# Reviewing an antibody interface on a Photorhabdus adhesin

One aspartate, near the target's C-terminal end, draws side chains from both antibody chains at once. The target is an adhesin from Photorhabdus, possibly a single domain of it; adhesins are surface proteins that help bacteria attach. The binder is an antibody Fv, a heavy-chain and a light-chain variable domain. Structures and outcomes alike are computed here, not measured.

Target sequence: MDISIESSALTLETDGQLLDNQQGRILSEGATTVTSGQLDNTAGRLQSGGDMTVDTRGHWLANPRNTNPKGGQLLSGGHLTLRTGDINNTGGMIAADGKTTLTSTALNNTQGLDRLNGDTGAWAA

Starting binder: VH: EVKLLESGGGLVKPGGSLKLSCTASGITFRGFKMSWVRQIPEKRLEWVASIYNEESIRYPDSVAGRFTISRDNVRNILYLQMSSLRSEDTALYYCARGILYSYWGQGTLVTVSS VL: DIVMTQAAFSNPVTLGTSASISCRSTKSLLELGLLDSLYWYLQKPGQSPQLLIYQLSNRASGVPNRFSSSGSGTDFTLRISRVEAEDVGVYYCAQKGLRSTTFGGGTKLEIK

Here is the predicted structure of the unmutated complex.
């Protein structure tokens, strides 16, 4: 699934259901707000030009690299706020140009190509 | 139709200062990352500044500490304050809108010469 | 950091035939997970640059489908099928990271 939005902020709301962006691309030139159940961004790209907030309502966030050489990418051009359950970032990239705030139950950041920029979240890989 | 219009270029001596402006019209300015990109006389393009807001401002090492990007979201104007100018800063300076650089202005020429 | 390299001139092409423009990075964008950071811009004579391709292979709005882009690792190619006179100009690849942008030196497309 590929979505590109050049002109406005993006809001994604799935009513507590899975947001499936596996191998997909979601691009916003402005701010992005995601409220979902589980968020599967395996080998996907979720990118905002401005601030990004992701709230999985206590459900897991998957941002790993699969067998495809393209890893999961969750990129904010501003601040990044993640409120999630367990985060799998194995081989993935989570980054912000501004401050990163993580509220999550666990973080697996093994073999990641990424770094968390800005203020450090609560977890270490 | 011109959507982004740069101004404020001119001739300046090494060590001098200059402030560039870029006015947006007919396109949305607020909420977009804005950038300055310069084109050196040998046709090389070089990114020199980006701003989303006051907490998201970036410069390459070549201009860090000498250039200051700012924006006025009420008037839809992007600024570049340049100081301690050097001959290698001579270029045509463009503003560009968005993370894709989907819109470019026509450029304003800055010449730094003794 | 990553340097993008282009030859200054393409081989001249006949109108209506295909052209290819190459771009090389000093680090593997595949290994770094940055393939979607590759962009192409066109600067026609006397004009400002314009977006042509974003995120490796996506055409910008209004760009004809005779333009395509591909590549992996360190090697990237913009292909133009059925070259037209309006395609004359300088083509720049760029690597656009989250915080910075680095342009190639540009390749001038010449028509025989």
């Amino acid at each position: 699934m590929d979505i590109s939005i050049e002109s406005s902020a993006l809001t994604l709301e799935t009513d507590g259901q899975l947001l499936d962006n596996q191998q997909g691309r979601i691009l916003s030139e402005g701010a992005t707000t995601v409220t979902s159940g589980q968020l599967d961004n395996t080998a996907g790209r979720l990118q905002s030009g401005g601030d990004m907030t992701v709230d999985t309502r206590g459900h897991w966030l998957a941002n790993p690299r699969n067998t495809n050489p393209k890893g999961g990418q969750l990129l904010s051009g501003g601040h990044l706020t993640l409120r999630t359950g367990d985060i799998n970032n194995t081989g993935g990239m989570i980054a912000a140009d501004g401050k990163t705030t993580l509220t999550s139950t666990a973080l697996n950041n093994t073999q990641g190509l990424d770094r968390l920029n800005g203020d450090t979240g609560a977890w270490a890989a | 139709e011109v959507k982004l219009l740069e101004s404020g270029g001119g001739l300046v001596k090494p060590g001098g200062s200059l402030k560039l402006s870029c006015t947006a019209s007919g396109i949305t300015f607020r909420g977009f990352k804005m950038s300055w990109v310069r084109q050196i006389p040998e046709k090389r393009l070089e990114w020199v500044a980006s701003i989303y807001n006051e907490e998201s401002i970036r410069y390459p090492d070549s201009v860090a500490g000498r250039f200051t990007i700012s924006r006025d979201n009420v008037r839809n104007i992007l600024y570049l304050q340049m100081s301690s100018l050097r001959s290698e800063d001579t270029a045509l300076y463009y503003c560009a809108r968005g993370i894709l650089y989907s819109y470019w202005g026509q450029g304003t020429l800055v010449t730094v010469s003794s | 950091d990553i340097v993008m390299t282009q030859a200054a001139f393409s081989n001249p092409v006949t109108l209506g035939t295909s052209a290819s423009i190459s771009c090389r990075s000093t680090k593997s964008l595949l290994e770094l997970g940055l393939l979607d950071s590759l962009y192409w811009y066109l600067q026609k004579p006397g004009q400002s640059p314009q977006l042509l391709i974003y995120q490796l292979s996506n055409r910008a709005s209004g760009v004809p489908n005779r333009f395509s882009s591909s590549g992996s690792g360190t090697d990237f190619t913009l292909r133009i099928s059925r070259v037209e006179a309006e395609d004359v100009g300088v083509y720049y690849c760029a690597q656009k990271g989250l915080r910075s942008t680095t342009f190639g030196g540009g390749t001038k497309l010449e028509i025989k």

Numbering runs sequentially along each chain. The aspartate is target Asp97. In the starting model, heavy-chain Lys33 and Arg58 and light-chain Arg99 form salt bridges with it, while heavy-chain Ser56 hydrogen-bonds to it. Elsewhere, heavy-chain Phe32, Ile99 and Leu100 lie around target Glu29, and light-chain Asp36 faces target Arg45 and Lys70. The starting binder is the first parent sequence; each round is compared with the parent sequence of the moment.

## Heavy-chain G98T

Gly98 sits in CDR-H3 and makes only slight contact with target Glu29. The G98T variant is predicted to associate far less readily than the parent sequence, which stays in place. Thr98 still only grazes Glu29, but the pose shifts: neighboring Ile99 loses its backbone hydrogen bond to Glu29 and its packing on Gln47. New contacts, including a salt bridge from heavy-chain Arg97 to Glu29, do not make up for this. Threonine is bulkier and less flexible than glycine, which may disturb the loop.

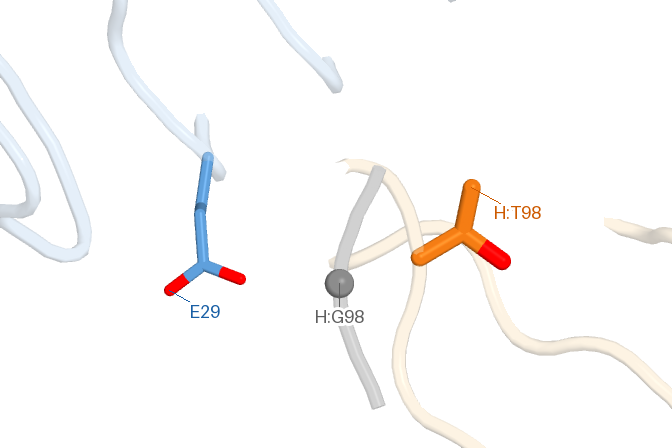
Heavy-chain G98T near target Glu29, with the old side chain in gray, the new one in orange and the target's residues in blue. These views use one predicted model apiece and draw its polar contacts as dashes; some don't hold up in repeat predictions, and the text doesn't count them.

## Heavy-chain G98P with light-chain D36S

This round returns to Gly98 and adds a CDR-L1 substitution at Asp36, which packs on target Arg45 and forms a salt bridge with Lys70. Computed G98P plus D36S versus the parent sequence: strongly negative for binding, so neither is kept. The model gives no reliable placement for either new residue. Serine cannot replace the charge of Asp36, and proline is rigid where glycine is flexible, but the pair does not show which matters more.

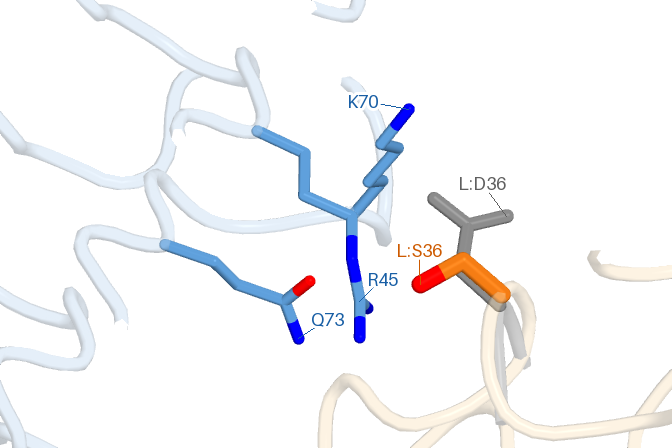
Light-chain D36S laid onto the earlier design's pose, with target Arg45, Lys70 and Gln73.

## Heavy-chain Y52I with E55K

Both residues belong to CDR-H2. Tyr52 packs on target Gly50, Asp51 and Gly78, and its side chain hydrogen-bonds to the backbone of Asp51. Glu55 packs on and hydrogen-bonds to His79. It would seem that Y52I with E55K leaves predicted affinity for the target far lower, and the parent sequence stands. No dependable pose is available to show new contacts. Isoleucine has neither an aromatic ring nor a hydroxyl, a likely handicap, though the reversed charge at position 55 may contribute just as much.

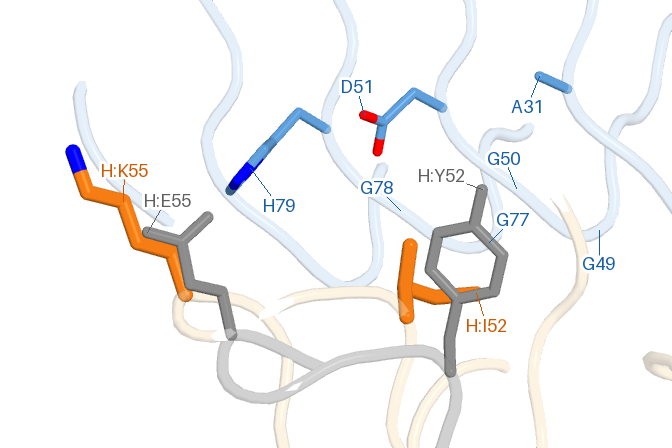
Heavy-chain Y52I and E55K beside target Ala31, Gly49, Gly50, Asp51, Gly77, Gly78 and His79.

## Heavy-chain R58Y

Arg58, also in CDR-H2, forms a salt bridge with target Asp97 and hydrogen-bonds to its backbone. Probably, R58Y leaves the binder binding the target much less tightly, by this prediction; it is not adopted. Tyr58 is still well engaged, packing on Asp97 and hydrogen-bonding to both its side chain and its backbone. What it lacks is the positive charge, the likeliest reason for the drop. On the light chain, Gln55 also loses its hydrogen bond to Arg25, and Arg99 its packing on Asp97.

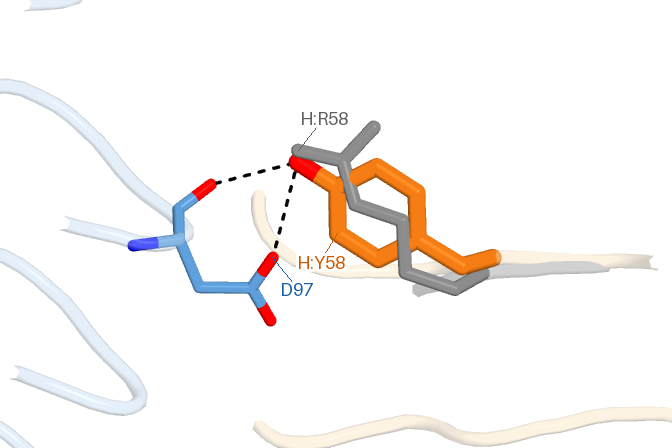
Heavy-chain R58Y at target Asp97.

## Heavy-chain G98R with I99T

Two adjacent CDR-H3 residues change together. Gly98 has its slight contact with target Glu29; Ile99 packs on Gln47 and Gly49 and makes a backbone hydrogen bond to Glu29. The double variant is predicted to associate far less readily than the parent sequence, which remains. The new side chains cannot be placed with confidence. Threonine offers less nonpolar surface than isoleucine and arginine is much larger than glycine, so either change could be responsible.

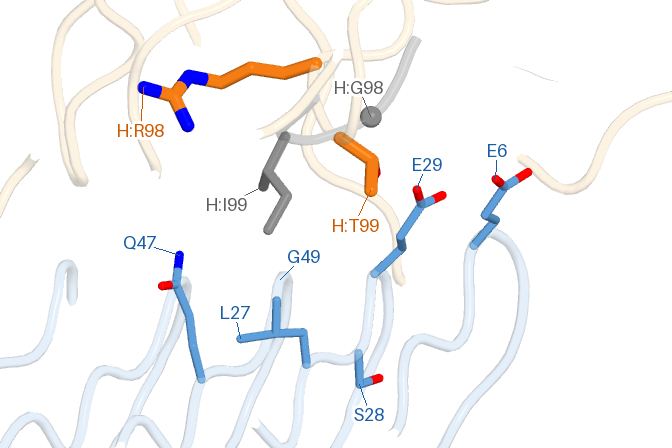
Heavy-chain G98R and I99T near target Glu6, Leu27, Ser28, Glu29, Gln47 and Gly49.

## Heavy-chain R30T

Arg30 lies in CDR-H1 and has no lasting contact with the target. Computed R30T versus the parent sequence: positive for binding, and R30T is carried forward. Thr30 only grazes target Ser8, while heavy-chain Ser56 loses its hydrogen bond to Asp97. These contacts do not explain the predicted gain.

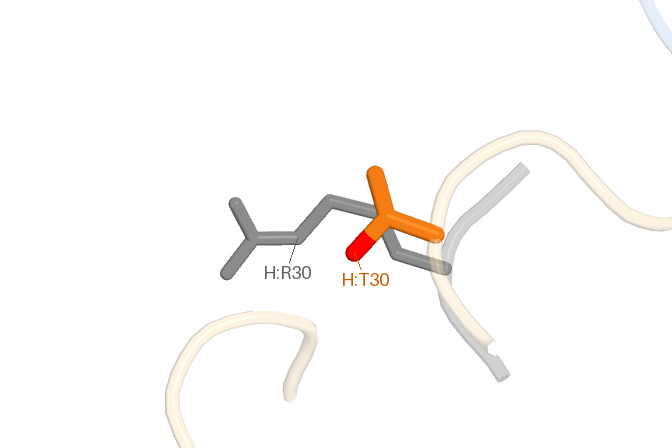
Heavy-chain R30T, with no target residue close enough to be drawn.

## Heavy-chain F32Y

Phe32, in CDR-H1, packs on target Glu6, Ser7, Ser8 and Glu29. It would seem that F32Y leaves predicted affinity for the target about where it was, and the parent sequence is retained. Tyr32 still packs on Glu6, Ser7 and Glu29, and its side chain now hydrogen-bonds to the backbone of Glu6, Ser7 and Ser8. Both residues supply an aromatic ring, which may be why so little changes.

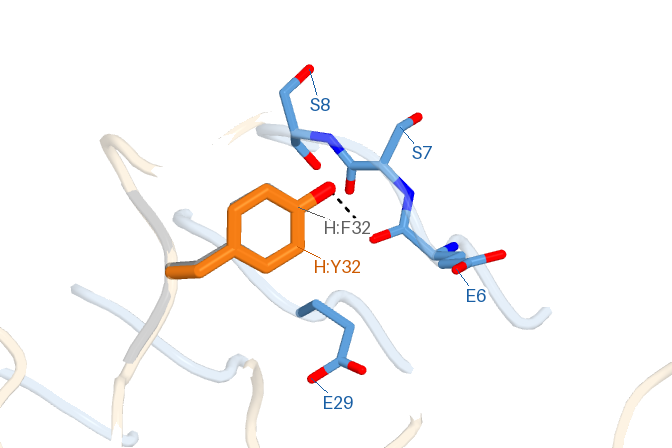
Heavy-chain F32Y against target Glu6, Ser7, Ser8 and Glu29.

## Heavy-chain E55H with light-chain L32H

Glu55 packs on and hydrogen-bonds to target His79, whereas light-chain Leu32, in CDR-L1, has no stable contact. Probably, the pair leaves the binder binding the target about as tightly, on the computed evidence; it is not carried forward. His55 keeps the packing on His79 but not the hydrogen bond, and His32 comes only loosely near Met93 and Arg115. The retained packing may soften the loss, though a paired result could hide opposing effects.

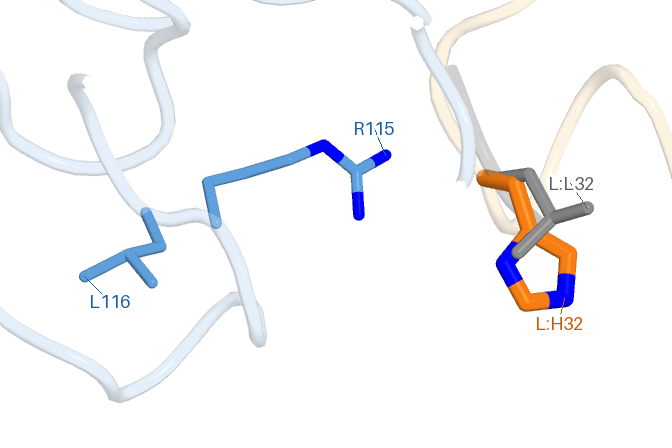
Light-chain L32H near target Arg115 and Leu116.

## Heavy-chain L100R

Leu100, in CDR-H3, packs on target Leu27 and Glu29. The L100R variant is predicted to associate less readily than the parent sequence, which is kept. Arg100 gains a salt bridge with Glu29 and a hydrogen bond to Ser4, yet the packing on Leu27 disappears. Phe32 also loses contact with Glu6, and Ile99 with Gln47. The new polar contacts apparently do not repay the lost packing.

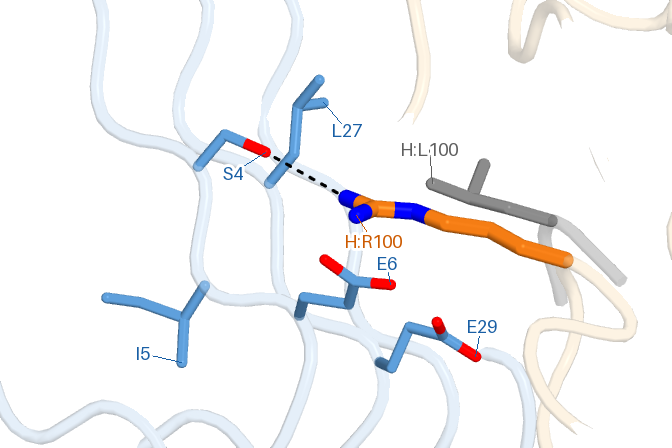
Heavy-chain L100R near target Ser4, Ile5, Glu6, Leu27 and Glu29.

## Heavy-chain L100K with light-chain D36E

Leu100 again starts from its packing on target Leu27 and Glu29. Asp36 now forms salt bridges with Arg25, Arg45 and Lys70. Computed L100K plus D36E versus the parent sequence: positive for binding, and both are carried forward. Lys100 keeps the packing on Leu27 and Glu29 while adding a salt bridge with Glu6 and a hydrogen bond to Ser4. Glu36 packs on all three basic residues and keeps salt bridges with Arg25 and Lys70. Both new side chains suit the opposite charges they face, but the gain cannot be divided between them.

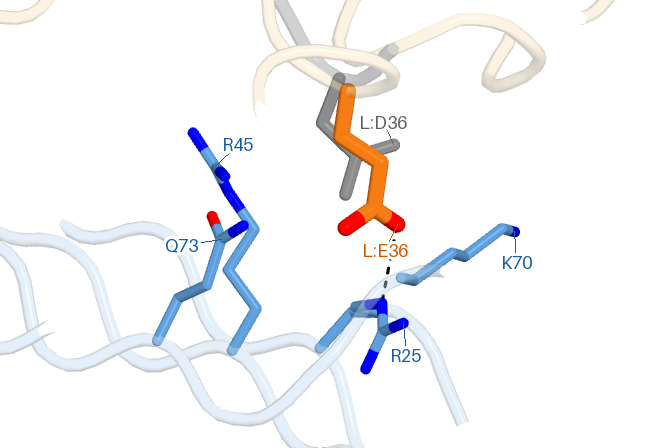
Light-chain D36E near target Arg25, Arg45, Lys70 and Gln73.

## Light-chain N58L

Asn58, in CDR-L2, packs on and hydrogen-bonds to target Asp2. It would seem that N58L leaves predicted affinity for the target higher, and it joins the parent sequence. Leu58 gives up the hydrogen bond but packs on both Asp2 and Arg25. Its larger nonpolar surface may account for the gain, even as light-chain Leu30 loses its packing on Pro69 and Glu36 its packing on Arg25.

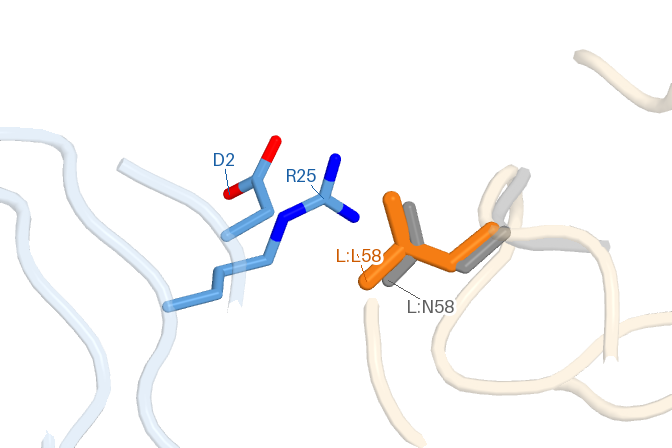
Light-chain N58L beside target Asp2 and Arg25.

## Light-chain L34V

Leu34, in CDR-L1, has no stable target contact. Probably, L34V leaves the binder binding the target about as tightly, as modelled, and the parent sequence does not change. Val34 packs on Met93, and Glu36 gains a hydrogen bond to Gln73, while Gly33 loses its backbone hydrogen bond to that same glutamine. Swapping one nonpolar side chain for another is a mild change, consistent with the result.

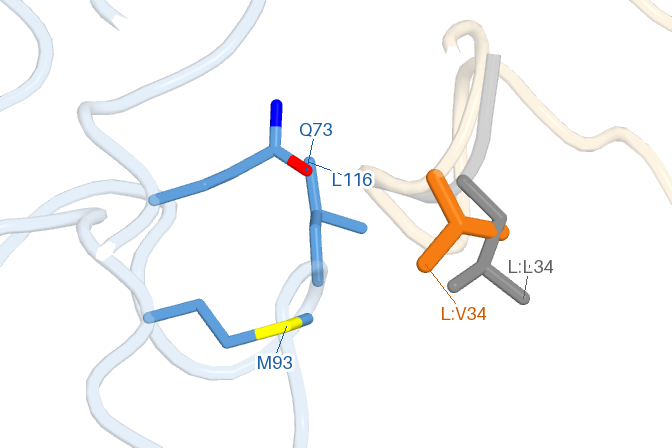
Light-chain L34V near target Gln73, Met93 and Leu116.

## Heavy-chain Y52A with light-chain S37P

Tyr52 still packs on target Gly50, Asp51 and Gly78 and hydrogen-bonds to the Asp51 backbone; light-chain Ser37 only grazes Arg45. The double variant is predicted to associate far less readily than the parent sequence, which is retained. Ala52 keeps just a light touch on Gly77 and Gly78, and Pro37 has no steady contact. Phe32 also loses its packing on Glu6 and Ser7, and Glu55 its hydrogen bond to His79. Alanine's small side chain probably explains much of the lost contact at position 52, but S37P is not ruled out as a contributor.

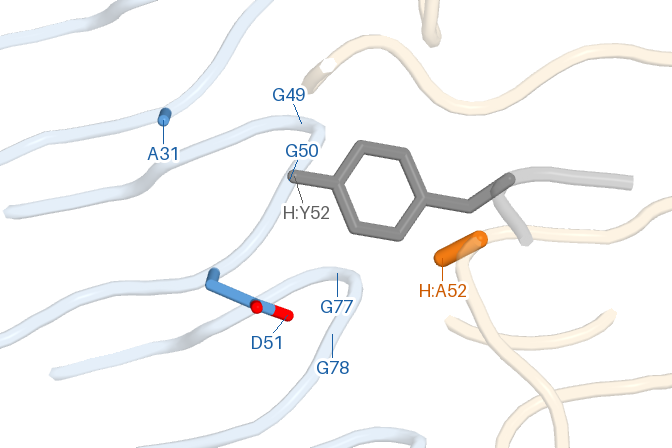
Heavy-chain Y52A near target Ala31, Gly49, Gly50, Asp51, Gly77 and Gly78.

## Heavy-chain R97A

Arg97, at the start of CDR-H3, makes only marginal contact with target Glu6. Computed R97A versus the parent sequence: strongly negative for binding, so arginine stays. Ala97 has no steady contact, and losses appear nearby: Phe32 from Glu6, Tyr52 from Asp51, and the backbone hydrogen bond from Lys100 to Glu29. Losing a positive charge near an acidic residue may matter, but the direct contact looks too small to explain the whole effect.

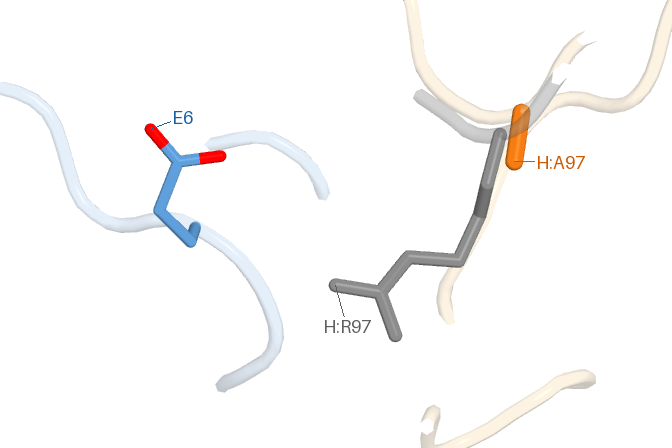
Heavy-chain R97A near target Glu6.

## Light-chain L58E

Leu58 packs on target Asp2 and Arg25. It would seem that L58E leaves predicted affinity for the target lower, and leucine is retained. Glu58 gains a salt bridge with Arg25 and still packs on it, but it also brings a second negative charge close to Asp2. That repulsion may outweigh the new attraction. Light-chain Gln55 and Arg99 each lose a hydrogen bond as well, to Gln47 and to the Asp97 backbone.

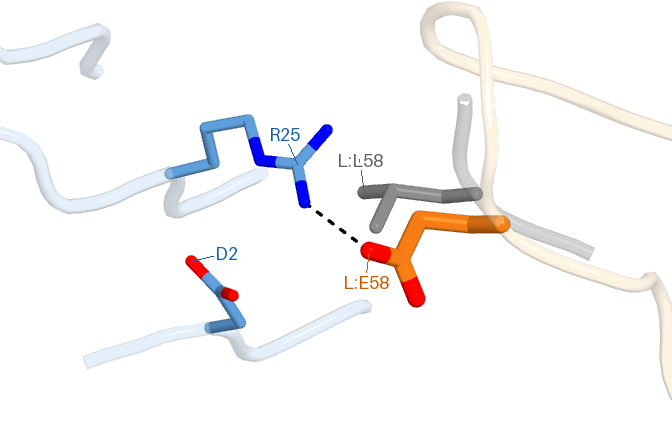
Light-chain L58E between target Asp2 and Arg25.

## Light-chain S100I

Ser100, in CDR-L3, has no steady target contact. Probably, S100I leaves the binder binding the target about as tightly, according to the model, and it is not adopted. Ile100 packs on Gly118, but glycine has no side chain to pack against, so the added contact may be worth little.

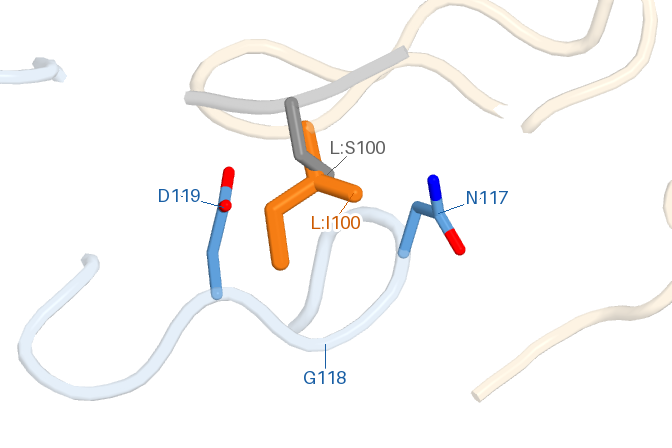
Light-chain S100I near target Asn117, Gly118 and Asp119.

## Heavy-chain T30A with light-chain Y54R

Thr30 only grazes target Ser8, and light-chain Tyr54, a framework residue, packs on Ser4. The double variant is predicted to associate about as readily as the parent sequence, which stands. Ala30 still grazes Ser8 and Arg54 still packs on Ser4. That continuity fits the flat result, though the two effects are not separated.

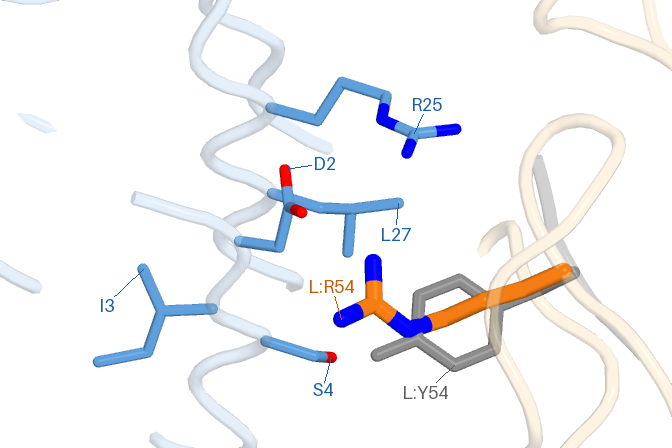
Light-chain Y54R near target Asp2, Ile3, Ser4, Arg25 and Leu27.

## The final sequence

The best design overall carries heavy-chain R30T and L100K with light-chain D36E and N58L. It is predicted to bind far better than the starting binder.

Final binder: VH: EVKLLESGGGLVKPGGSLKLSCTASGITFTGFKMSWVRQIPEKRLEWVASIYNEESIRYPDSVAGRFTISRDNVRNILYLQMSSLRSEDTALYYCARGIKYSYWGQGTLVTVSS VL: DIVMTQAAFSNPVTLGTSASISCRSTKSLLELGLLESLYWYLQKPGQSPQLLIYQLSLRASGVPNRFSSSGSGTDFTLRISRVEAEDVGVYYCAQKGLRSTTFGGGTKLEIK

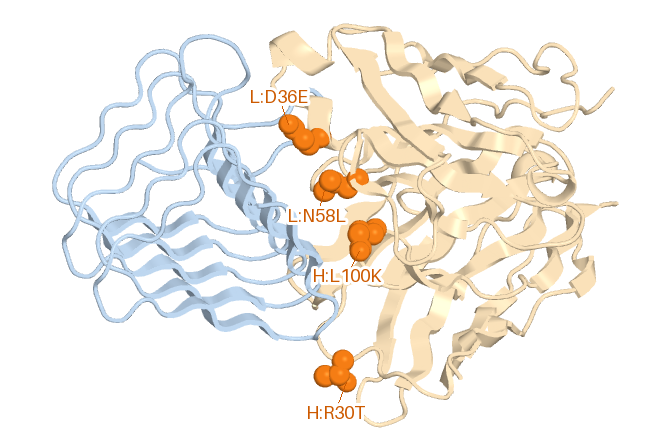
The whole final complex, with the target in pale blue, the binder in pale orange and the side chains that differ from the start shown as orange spheres.

## What this target wants from a binder

The predictions favor positive charge around Asp97. Heavy-chain Arg58 is the clearest case, since tyrosine keeps hydrogen bonds there and still fares far worse. Light-chain Arg99 makes similar contacts but was never varied.

In CDR-H3, they favor arginine at position 97 and glycine at 98. Threonine alone is strongly unfavorable at 98; proline and arginine also fail there, but only alongside other substitutions. At position 100, a side chain that reaches Glu6 while still covering Leu27 looks best. Lysine does both, though its gain is shared with D36E, and arginine loses the Leu27 packing.

An aromatic residue suits heavy-chain position 32, where phenylalanine and tyrosine perform alike. Tyrosine is the safer choice at 52: isoleucine and alanine both coincide with large losses, each within a pair. Position 55 seems to tolerate histidine, while lysine appears only in a failed pair.

On the light chain, an acidic residue at position 36 suits target Arg45 and Lys70, with glutamate a reasonable choice but not proven better than aspartate. Position 58 favors nonpolar leucine over asparagine, and an acid there should be avoided because of Asp2. Light-chain positions 34 and 100 appear tolerant and offer little leverage. Heavy-chain position 30 does not need arginine, and threonine is a sound default.